Substitutions in an antibody Fv against a glycosyltransferase from Enterococcus faecalis

The target is a glycosyltransferase from Enterococcus faecalis, possibly only one domain of it: MLRNFSVIIICKNEERVIKRCIESIQKNLKKNDEIIVVDTGSTDNTIKIISSIENVKLFNYEWKDDFADARNFGISKAKKDWIFLLIPMR
The binder is an antibody Fv, and the first template is: VH: EVQLVESGGGLVQPGRSLRLSCTTSGFKSDNKIYSWFRQAPGKGLEWVGFIVKLDDGGTAEYAAFVKGRFTISRDDSRSIAYLQMTSLKPEDTAVYYCSRFLPFSPDIHYWGQGTLVTVSS VL: DILMTQTPLSLSVTPGQPASISCKSSQSLDYDDDLVLLYWYLQKPGQSPQLLIYEAEYLASGVPERFSGSGSGTDFTLKIRRVEAEDVGVYYCMQDLQQIETFGQGTKVEIK

This is the structural model for those sequences.
């Protein structure tokens, strides 16, 4: 039995890397998998870039100096069997 | 065929309010972002603000010169964005454009025809 | 905000002659090694802006090949190889690197 995945990406001000990060993930996912991006307050082009990518769910969540809080918010939006948590790397 | 059509402009007295509408059609994918720009008569183009659709709401950003006087909202069931303008000033006189600007593709850089707002006694 | 400066602000051209417009930004518009978020628009009299050139050098759909764009970093150029009567209007450069899009002041192109 195949399992469906939710990939959660927490980001802020990652305009330089976010596109290639998401596209790299999409390359390895199946149709019933989902990508959830939680933007914690970007002021650069991050949000617009994510909005240009198909099949990505985008949420805004106010950064409270607590990664676990933002992570738990992202997990609460996940609807698939398995959950992966990622942070964009330069 | 992608279209954005602005409406709701007109003559209004200083201090009053006006709501502009942007009706969209023909986009290939969900329209996640609407932007508002304006152009004062004989002047250049300037950004007013935008609204982004999120999966459980939306977020909007505004130019400093509208200082909490303008509010952008959207009704995705009707493919309409709104610009609610309050406390209007003569310097707000401009043609207002609805547009969609997304990076990396010309298919996502579209403008409406504009709607004129004149703020004058 | 990224300041966009165009020169000249006005240009009067004999039909069939070339025209060149410069745009300089206060910060690099390079997004990636090969990608530059610089755009050129033409606003013909009485019309809304129309995209001519995207990502500094690529022609938008339906734009005649007499138009070309070049540049990177902070210095950009729009060229019209042979100006035609239909090319009159105001040309704007625009950056889309930051959340706030900004435009140059515009270059008015007229036929003499």
């Amino acid at each position: 039995m195949l399992r469906n995945f939710s990939v959660i990406i927490i980001c802020k001000n990652e305009e330089r890397v976010i596109k290639r990060c998401i596209e790299s993930i999409q390359k390895n996912l199946k149709k019933n998998d989902e990508i959830i991006v939680v933007d914690t307050g970007s002021t650069d082009n991050t949000i617009k870039i994510i909005s240009s990518i198909e099949n990505v769910k985008l949420f805004n969540y106010e950064w409270k100096d607590d990664f676990a809080d933002a992570r738990n918010f992202g997990i609460s939006k996940a609807k698939k069997d398995w959950i992966f948590l990622l942070i964009p790397m330069r | 065929e992608v279209q954005l059509v602005e409406s709701g402009g007109g003559l209004v007295q200083p201090g009053r309010s006006l709501r502009l509408s942007c009706t969209t059609s023909g986009f290939k994918s969900d329209n996640k972002i609407y932007s508002w720009f304006r152009q004062a008569p004989g002047k250049g183009l300037e950004w007013v603000g935008f609204i982004v659709k999120l999966d459980d709401g939306g977020t909007a950003e505004y130019a400093a010169f509208v200082k909490g006087r303008f509010t952008i909202s959207r009704d995705d069931s009707r493919s309409i964005a709104y610009l609610q303008m309050t406390s209007l000033k003569p310097e707000d006189t401009a043609v207002y454009y609805c547009s969609r600007f997304l990076p990396f593709s010309p298919d996502i850089h579209y403008w409406g025809q504009g709607t004129l707002v004149t703020v004058s006694s | 905000d990224i300041l966009m400066t165009q020169t000249p602000l006005s240009l009067s051209v004999t039909p069939g002659q070339p025209a060149s417009i410069s745009c300089k930004s206060s910060q690099s518009l390079d997004y990636d090694d090969d990608l530059v978020l610089l755009y050129w628009y033409l606003q013909k009299p009485g019309q809304s802006p129309q995209l001519l050139i995207y990502e500094a050098e690529y022609l938008a759909s339906g734009v005649p090949e007499r138009f070309s764009g070049s540049g990177s970093g902070t210095d950009f150029t729009l060229k019209i190889r042979r100006v035609e009567a239909e090319d009159v209007g105001v040309y704007y450069c625009m950056q889309d690197l930051q959340q706030i899009e900004t435009f140059g002041q515009g270059t008015k192109v007229e036929i003499k």
Every structure described here, and every effect on binding, comes from a computed interface score and not from an experiment.

The first mutant carries the heavy-chain substitution D55E, in the second heavy-chain loop, CDR-H2 (residues are numbered sequentially along each chain). Benchmarked against the template, it is predicted to rank higher for binding, and it becomes the new template. The starting design gives no reliable pose, so the old contacts of Asp55 are unknown. In the mutant, heavy-chain Glu55 lies against target Lys57 and Phe59, and its backbone hydrogen-bonds to the backbone of target Leu58. Glutamate keeps the negative charge on a longer side chain, which probably suits a site beside a lysine.

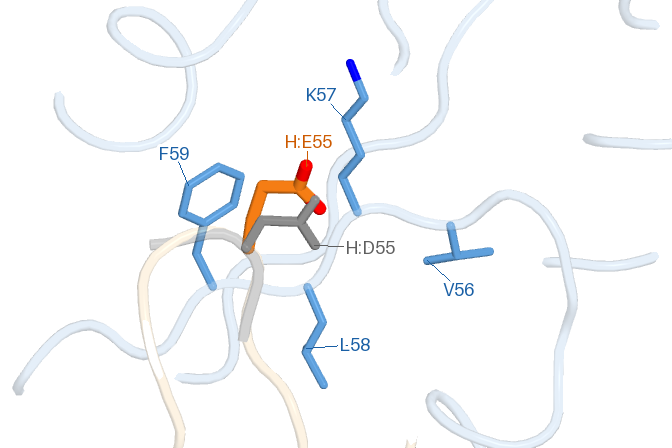
Heavy-chain D55E near target Val56, Lys57, Leu58 and Phe59, with the old side chain in gray, the new one in orange and the target residues in blue. Each close-up shows one of several predicted models, with close polar atoms joined by dashes; the discussion ignores those that don't recur across predictions.

The heavy-chain substitution V52I also falls in CDR-H2. For this mutant, predicted target affinity is much lower than the template's, and the template stands. Heavy-chain Val52 rests against target Ile47; with isoleucine the model no longer settles on a trustworthy pose. Isoleucine is only slightly larger and just as hydrophobic, so the contacts do not explain so large a drop.

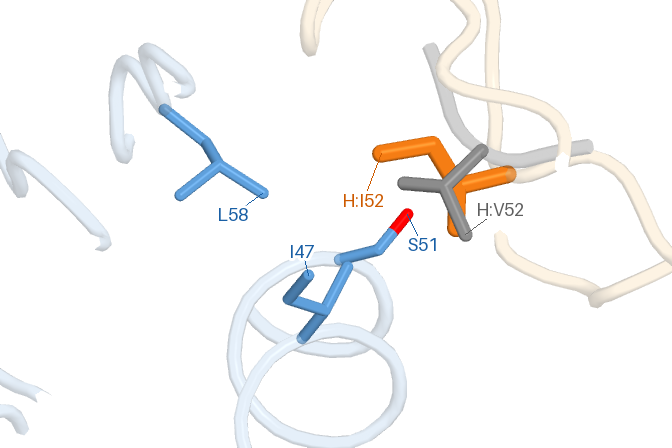
Heavy-chain V52I near target Ile47, Ser51 and Leu58.

A mutant is made with two heavy-chain substitutions, K53R in CDR-H2 and L102V in the third loop, CDR-H3. The predicted outcome for binding is a large decline, and neither is kept. In the template, heavy-chain Lys53 makes only marginal contact with target Leu58, while heavy-chain Leu102 sits against target Ser51 and Ser52. The mutant has no dependable pose, so the new contacts cannot be read. Valine is shorter than leucine and may fill the space over the serines less well, but the two substitutions are not separated here.

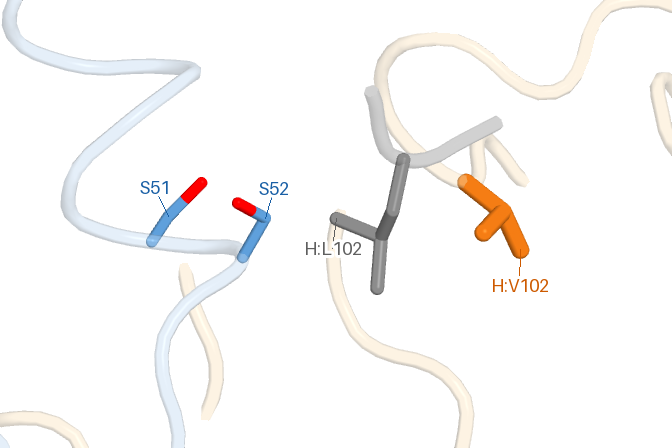
Heavy-chain L102V near target Ser51 and Ser52.

Heavy-chain F50I, in CDR-H2, is paired with light-chain L97D, in the third light-chain loop, CDR-L3. Benchmarked against the template, this mutant is predicted to rank lower for binding, and the template is unchanged. Heavy-chain Phe50 lies against target Lys48, and the backbone of light-chain Leu97 hydrogen-bonds to target Asn45. Neither contact can be confirmed in the mutant, whose pose is uncertain. Isoleucine lacks the broad aromatic ring that Phe50 offers to the lysine, a possible reason for the loss, though the share of each substitution is unknown.

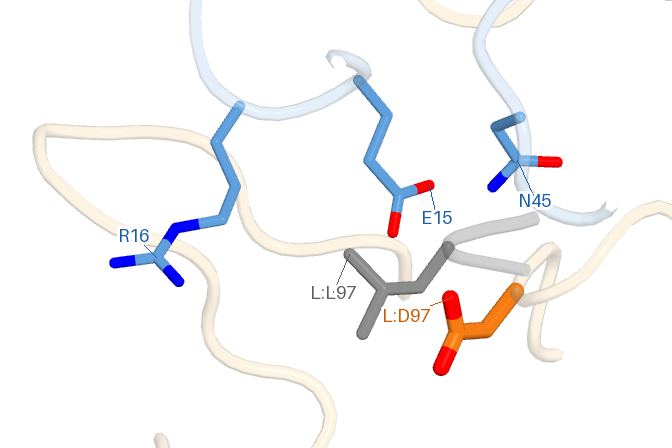
Light-chain L97D near target Glu15, Arg16 and Asn45.

The next mutant joins heavy-chain S29Y, in the first loop, CDR-H1, to heavy-chain D56N, in CDR-H2. Its predicted target affinity is higher than the template's, and both substitutions are carried forward. Residue 29 has no lasting contact with the target as either serine or tyrosine. Heavy-chain Asp56 sits against target Phe59; Asn56 keeps that contact and its side chain adds a hydrogen bond to the backbone of target Asn60. Elsewhere, heavy-chain Glu55 now also touches target Leu58, and the side chain of light-chain Gln99 hydrogen-bonds to the backbone of target Asp44. The uncharged amide probably suits this spot better than the acid, although the pair was not tested apart.

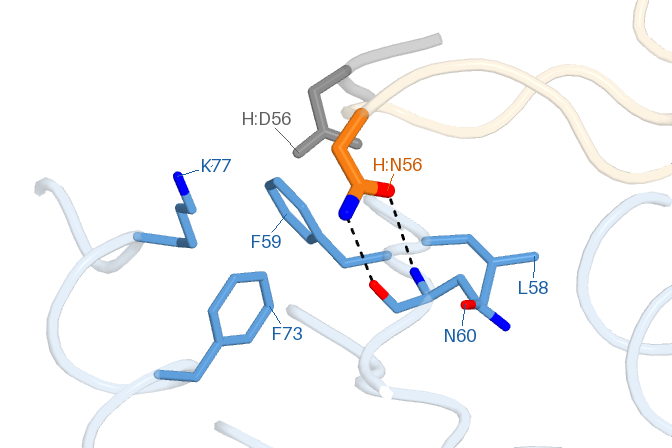
Heavy-chain D56N near target Leu58, Phe59, Asn60, Phe73 and Lys77.

Two substitutions are made together: heavy-chain L54T, in CDR-H2, and light-chain Y31I, in the first light-chain loop, CDR-L1. The predicted outcome for binding is a large decline, and the template is retained. Heavy-chain Thr54 still covers target Leu58 and Asn60 and gains a hydrogen bond to Asn60. Light-chain Tyr31 starts with a side-chain hydrogen bond to the backbone of target Glu15, a backbone hydrogen bond to target Arg16, and packing against Glu15, Arg16, Lys19 and Ile49. Ile31 retains only the packing on Glu15 and Arg16. Heavy-chain Leu102 also leaves target Ser51 and Ser52, and heavy-chain Pro103 leaves target Ile49. Isoleucine has neither a hydroxyl nor an aromatic ring, which may account for part of the loss.

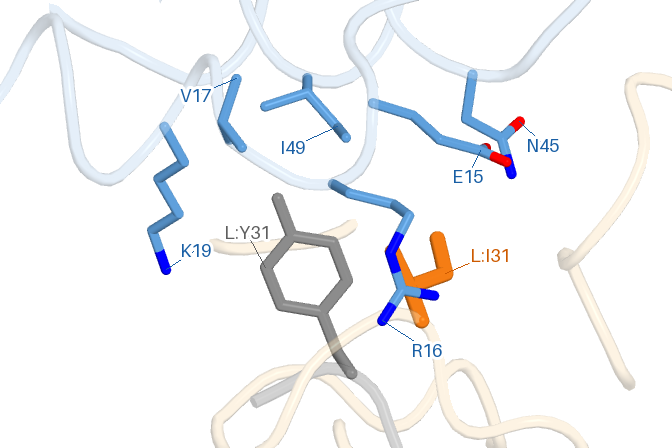
Light-chain Y31I near target Glu15, Arg16, Val17, Lys19, Asn45 and Ile49.

This mutant combines heavy-chain V52I and G57S, both in CDR-H2, with light-chain L35F, in CDR-L1. Benchmarked against the template, it is predicted to rank higher for binding, and all three substitutions enter the new template. Heavy-chain Ile52 keeps the contact with target Ile47 and extends to Lys48. Heavy-chain Gly57 has no steady contact, whereas Ser57 hydrogen-bonds to target Asn60. Light-chain Leu35 only grazes target Lys19, while Phe35 packs firmly against it. The backbone hydrogen bond from light-chain Tyr31 to target Arg16 disappears. The larger side chains and the added hydroxyl plausibly help, but no one substitution can be credited. V52I lowered the prediction when made alone in an earlier template, so its effect appears to depend on its surroundings.

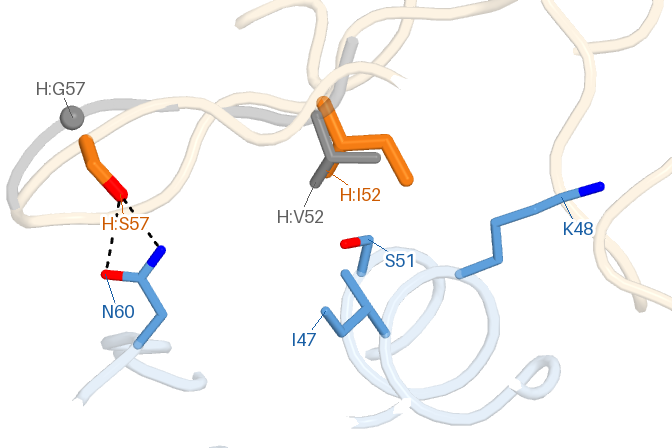
Heavy-chain V52I and G57S near target Ile47, Lys48, Ser51 and Asn60.

Heavy-chain P103Y, in CDR-H3, is combined with light-chain Y31I, in CDR-L1. Predicted target affinity for this mutant is much lower than the template's, and neither substitution is kept. Heavy-chain Pro103 packs against target Lys48 and Ile49; Tyr103 stays on Lys48 but exchanges Ile49 for Ser52. Light-chain Ile31 keeps its packing on target Glu15 and Arg16 and regains a backbone hydrogen bond to Arg16, but loses the side-chain hydrogen bond to Glu15 and the contacts with Lys19 and Ile49. Heavy-chain Asn56 and Ser57 lose their hydrogen bonds to the side chain of target Asn60, and heavy-chain Leu102 leaves Lys48. New contacts from heavy-chain Tyr29 to target Glu54, Lys32 to the backbone of Val56, and Ile33 to Ser51 evidently do not compensate. The exchange of hydrophobic Ile49 for polar Ser52 may contribute.

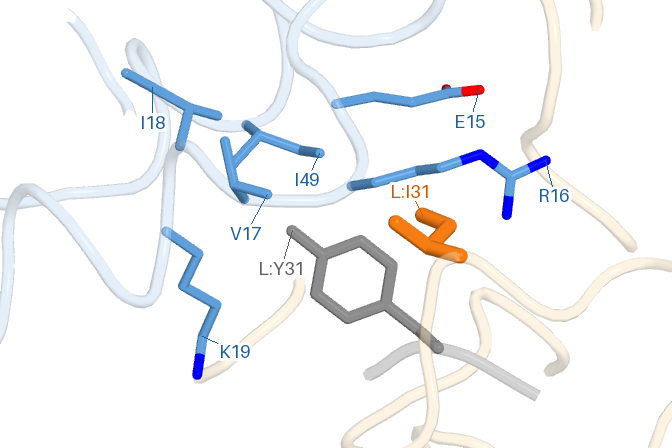
Light-chain Y31I near target Glu15, Arg16, Val17, Ile18, Lys19 and Ile49.

A mutant is made with heavy-chain I33L, in CDR-H1, and heavy-chain F101P, in CDR-H3. The predicted outcome for binding is a large decline, and the template stays. Heavy-chain Ile33 rests against target Lys48, a contact Leu33 does not hold. Residue 101 has no lasting target contact before or after. The hydrogen bonds from heavy-chain Asn56 and Ser57 to target Asn60 are lost, as is the contact of Leu102 with Lys48. Leucine matches isoleucine in size and polarity, so the chemistry at residue 33 gives no clear reason, and the pair leaves the cause open.

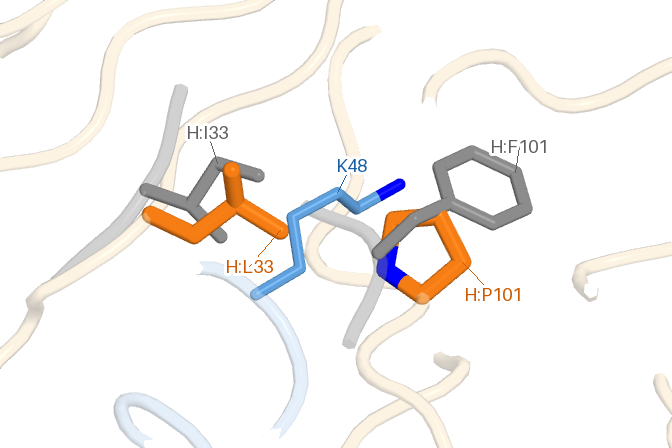
Heavy-chain I33L and F101P near target Lys48.

Heavy-chain L54T, in CDR-H2, and heavy-chain P103Y, in CDR-H3, are introduced together. Benchmarked against the template, the mutant is predicted to rank much lower for binding, and it is set aside. Heavy-chain Leu54 covers target Leu58, Phe59 and Asn60, and heavy-chain Pro103 covers Lys48 and Ile49. The mutant yields no reliable pose in which to find either replacement. Threonine is smaller and more polar than leucine, a poorer match for Leu58 and Phe59, but this mutant cannot show which substitution matters more.

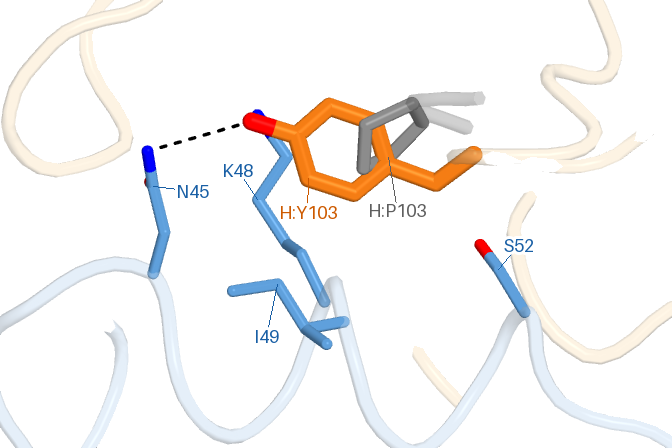
Heavy-chain P103Y near target Asn45, Lys48, Ile49 and Ser52.

Heavy-chain P103Y is now made alone. Predicted target affinity is much lower than the template's, and proline is retained. The contacts of Pro103 with target Lys48 and Ile49 can no longer be placed with confidence. Because nothing else changes, the predicted loss belongs to this substitution. Tyrosine is much bulkier than proline and carries a polar hydroxyl, so it may fit poorly beside Ile49.

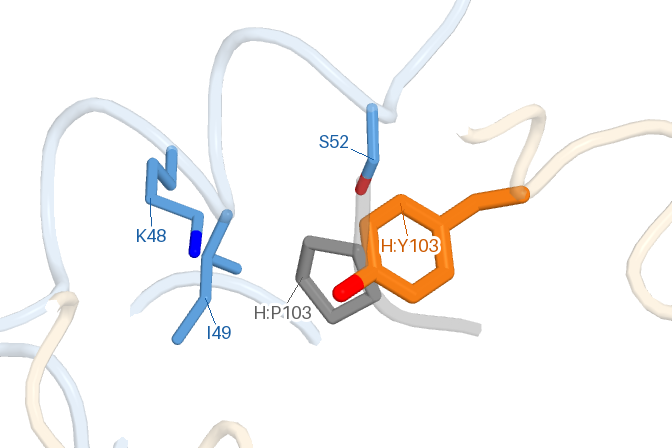
Heavy-chain P103Y near target Lys48, Ile49 and Ser52, with the variant laid onto the earlier design's pose.

The light-chain substitution D32Y changes an acid in CDR-L1. The predicted outcome for binding is a large decline, and the template keeps its aspartate. Light-chain Asp32 forms a salt bridge with target Arg20. Tyr32 instead hydrogen-bonds to target Glu15 and packs on Glu15 and Arg16, while neighboring light-chain Asp34 takes over the salt bridge with Arg20. Heavy-chain Tyr29 and Lys32 gain contacts with target Glu54 and the Val56 backbone, but heavy-chain Phe50 and Leu102 leave Lys48, and Leu102 also leaves Ser51. Removing a negative charge from a basic patch is a likely handicap, though Asp34's new salt bridge means it may not be the whole story.

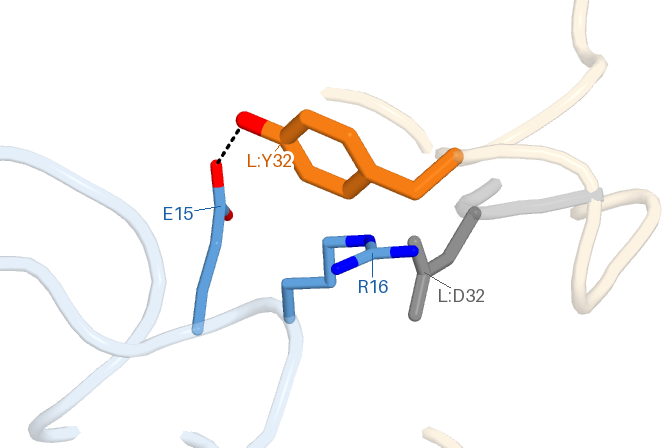
Light-chain D32Y near target Glu15 and Arg16, with the old binder laid onto the new pose.

Light-chain Y31R puts a positive charge in CDR-L1. Benchmarked against the template, this mutant is predicted to rank much lower for binding, and Tyr31 remains. Arg31 keeps the side-chain hydrogen bond to the backbone of target Glu15 and gains a salt bridge with that residue, but gives up packing on Arg16, Lys19 and Ile49. Light-chain Asp32 shifts from its salt bridge with Arg20 to packing on Arg16, and heavy-chain Leu102 leaves Lys48 and Ser51. Light-chain Gln99 gains contacts with target Asn45. Arginine probably suffers from charge repulsion near Arg16 and Lys19, which the new salt bridge does not offset.

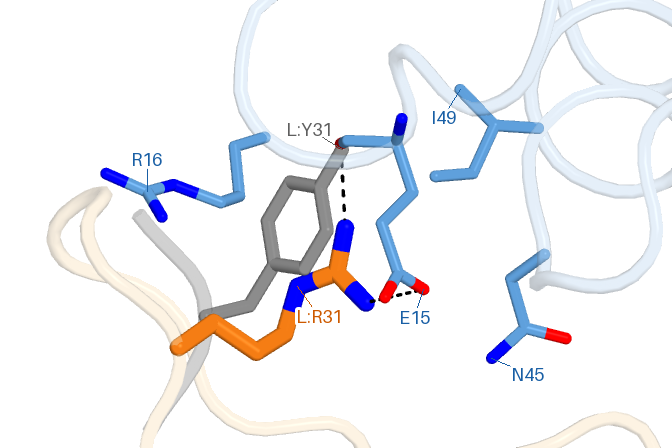
Light-chain Y31R near target Glu15, Arg16, Asn45 and Ile49, with the old binder laid onto the new pose.

Heavy-chain L54T and P103Y are combined with light-chain Y31I. Predicted target affinity for this mutant is much lower than the template's, and none of the three is kept. Heavy-chain Thr54 gains a hydrogen bond to target Asn60 but loses Phe59. Heavy-chain Tyr103 gains Ser52, including a backbone hydrogen bond, but loses Ile49. Light-chain Ile31 holds only Glu15. Heavy-chain Ser57 and Gly58 make new contacts with Asn60, yet the earlier hydrogen bonds from Asn56 and Ser57 to its side chain vanish, and Leu102 leaves Lys48. The common thread may be polar contacts replacing hydrophobic ones, though the shares cannot be divided.

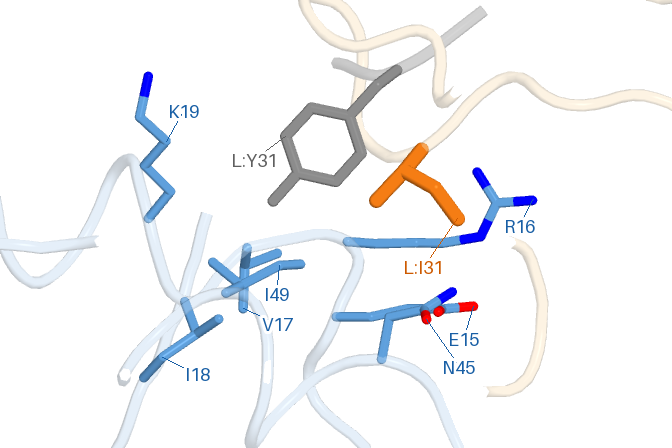
Light-chain Y31I near target Glu15, Arg16, Val17, Ile18, Lys19, Asn45 and Ile49.

Light-chain Y31I is made on its own. The predicted outcome for binding is a large decline, and the template is unchanged. Ile31 packs only on target Arg16, losing the hydrogen bond to the Glu15 backbone and the contacts with Glu15, Lys19 and Ile49. Heavy-chain Asn56 and Ser57 again lose their hydrogen bonds to Asn60, and Leu102 leaves Lys48, despite new contacts from heavy-chain Pro103 to Ser52 and light-chain Asp34 to Arg20. Here the predicted loss can be assigned to the tyrosine's removal, probably because isoleucine offers neither its hydroxyl nor its ring.

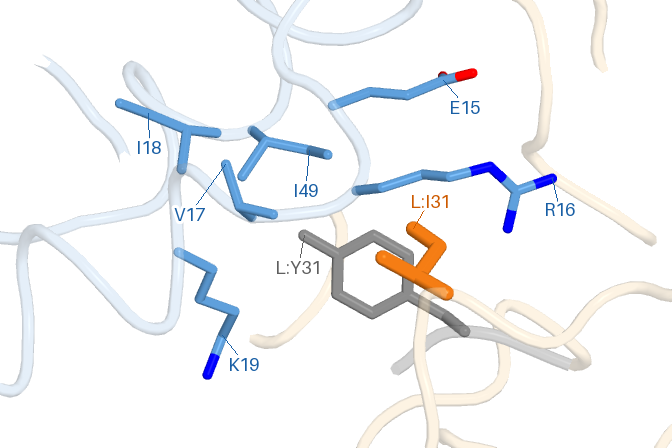
Light-chain Y31I near target Glu15, Arg16, Val17, Ile18, Lys19 and Ile49.

The overall best is the mutant that brought in heavy-chain V52I and G57S with light-chain L35F, on top of heavy-chain D55E, S29Y and D56N. It is predicted to bind far better than the starting design, with a confident modelled interface: VH: EVQLVESGGGLVQPGRSLRLSCTTSGFKYDNKIYSWFRQAPGKGLEWVGFIIKLENSGTAEYAAFVKGRFTISRDDSRSIAYLQMTSLKPEDTAVYYCSRFLPFSPDIHYWGQGTLVTVSS VL: DILMTQTPLSLSVTPGQPASISCKSSQSLDYDDDFVLLYWYLQKPGQSPQLLIYEAEYLASGVPERFSGSGSGTDFTLKIRRVEAEDVGVYYCMQDLQQIETFGQGTKVEIK

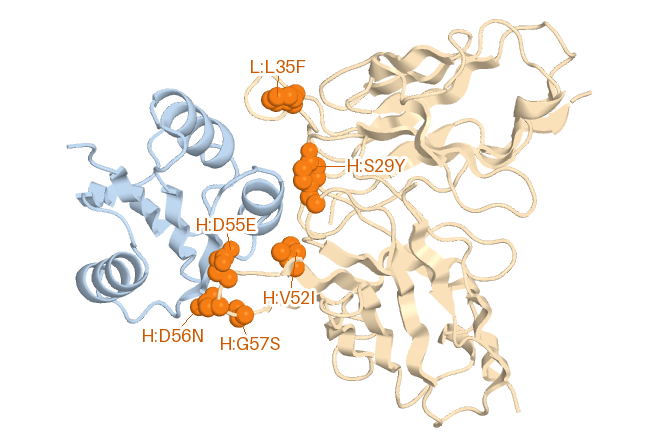
The whole final complex, with the target in pale blue, the binder in pale orange and the side chains that differ from the start as orange spheres.

The predictions favor a binder that meets this target on two sides. Along target residues 57 to 60, the heavy chain's CDR-H2 does the work: a glutamate at 55, beside Lys57, and small polar side chains at 56 and 57, which reach Asn60. Of these, only the glutamate was tested alone. Leucine at 54 covers Leu58 and Phe59; threonine there appears only in losing combinations, so the case against it is suggestive.

Around target Ile47 to Ser52, the modelled interface is mainly hydrophobic, with heavy-chain Ile33, Phe50, Ile52, Leu102 and Pro103. Proline at 103 is the best supported, since tyrosine alone is predicted to be very costly. Isoleucine at 52 is favored only in the later setting, and the evidence at 33, 50 and 102 comes from paired substitutions.

On the basic stretch from target Arg16 to Arg20, the light chain is predicted to need an aromatic residue with a hydroxyl at 31 and an acid at 32. Isoleucine or arginine at 31, and tyrosine at 32, each bring a large predicted loss when made alone. Phenylalanine at 35 adds packing on Lys19, though its own effect is not isolated. What the predictions advise against is added positive charge at light-chain 31, loss of the acid at 32, and bulk at heavy-chain 103. A new hydrogen bond or salt bridge is not enough if it costs the packing around it.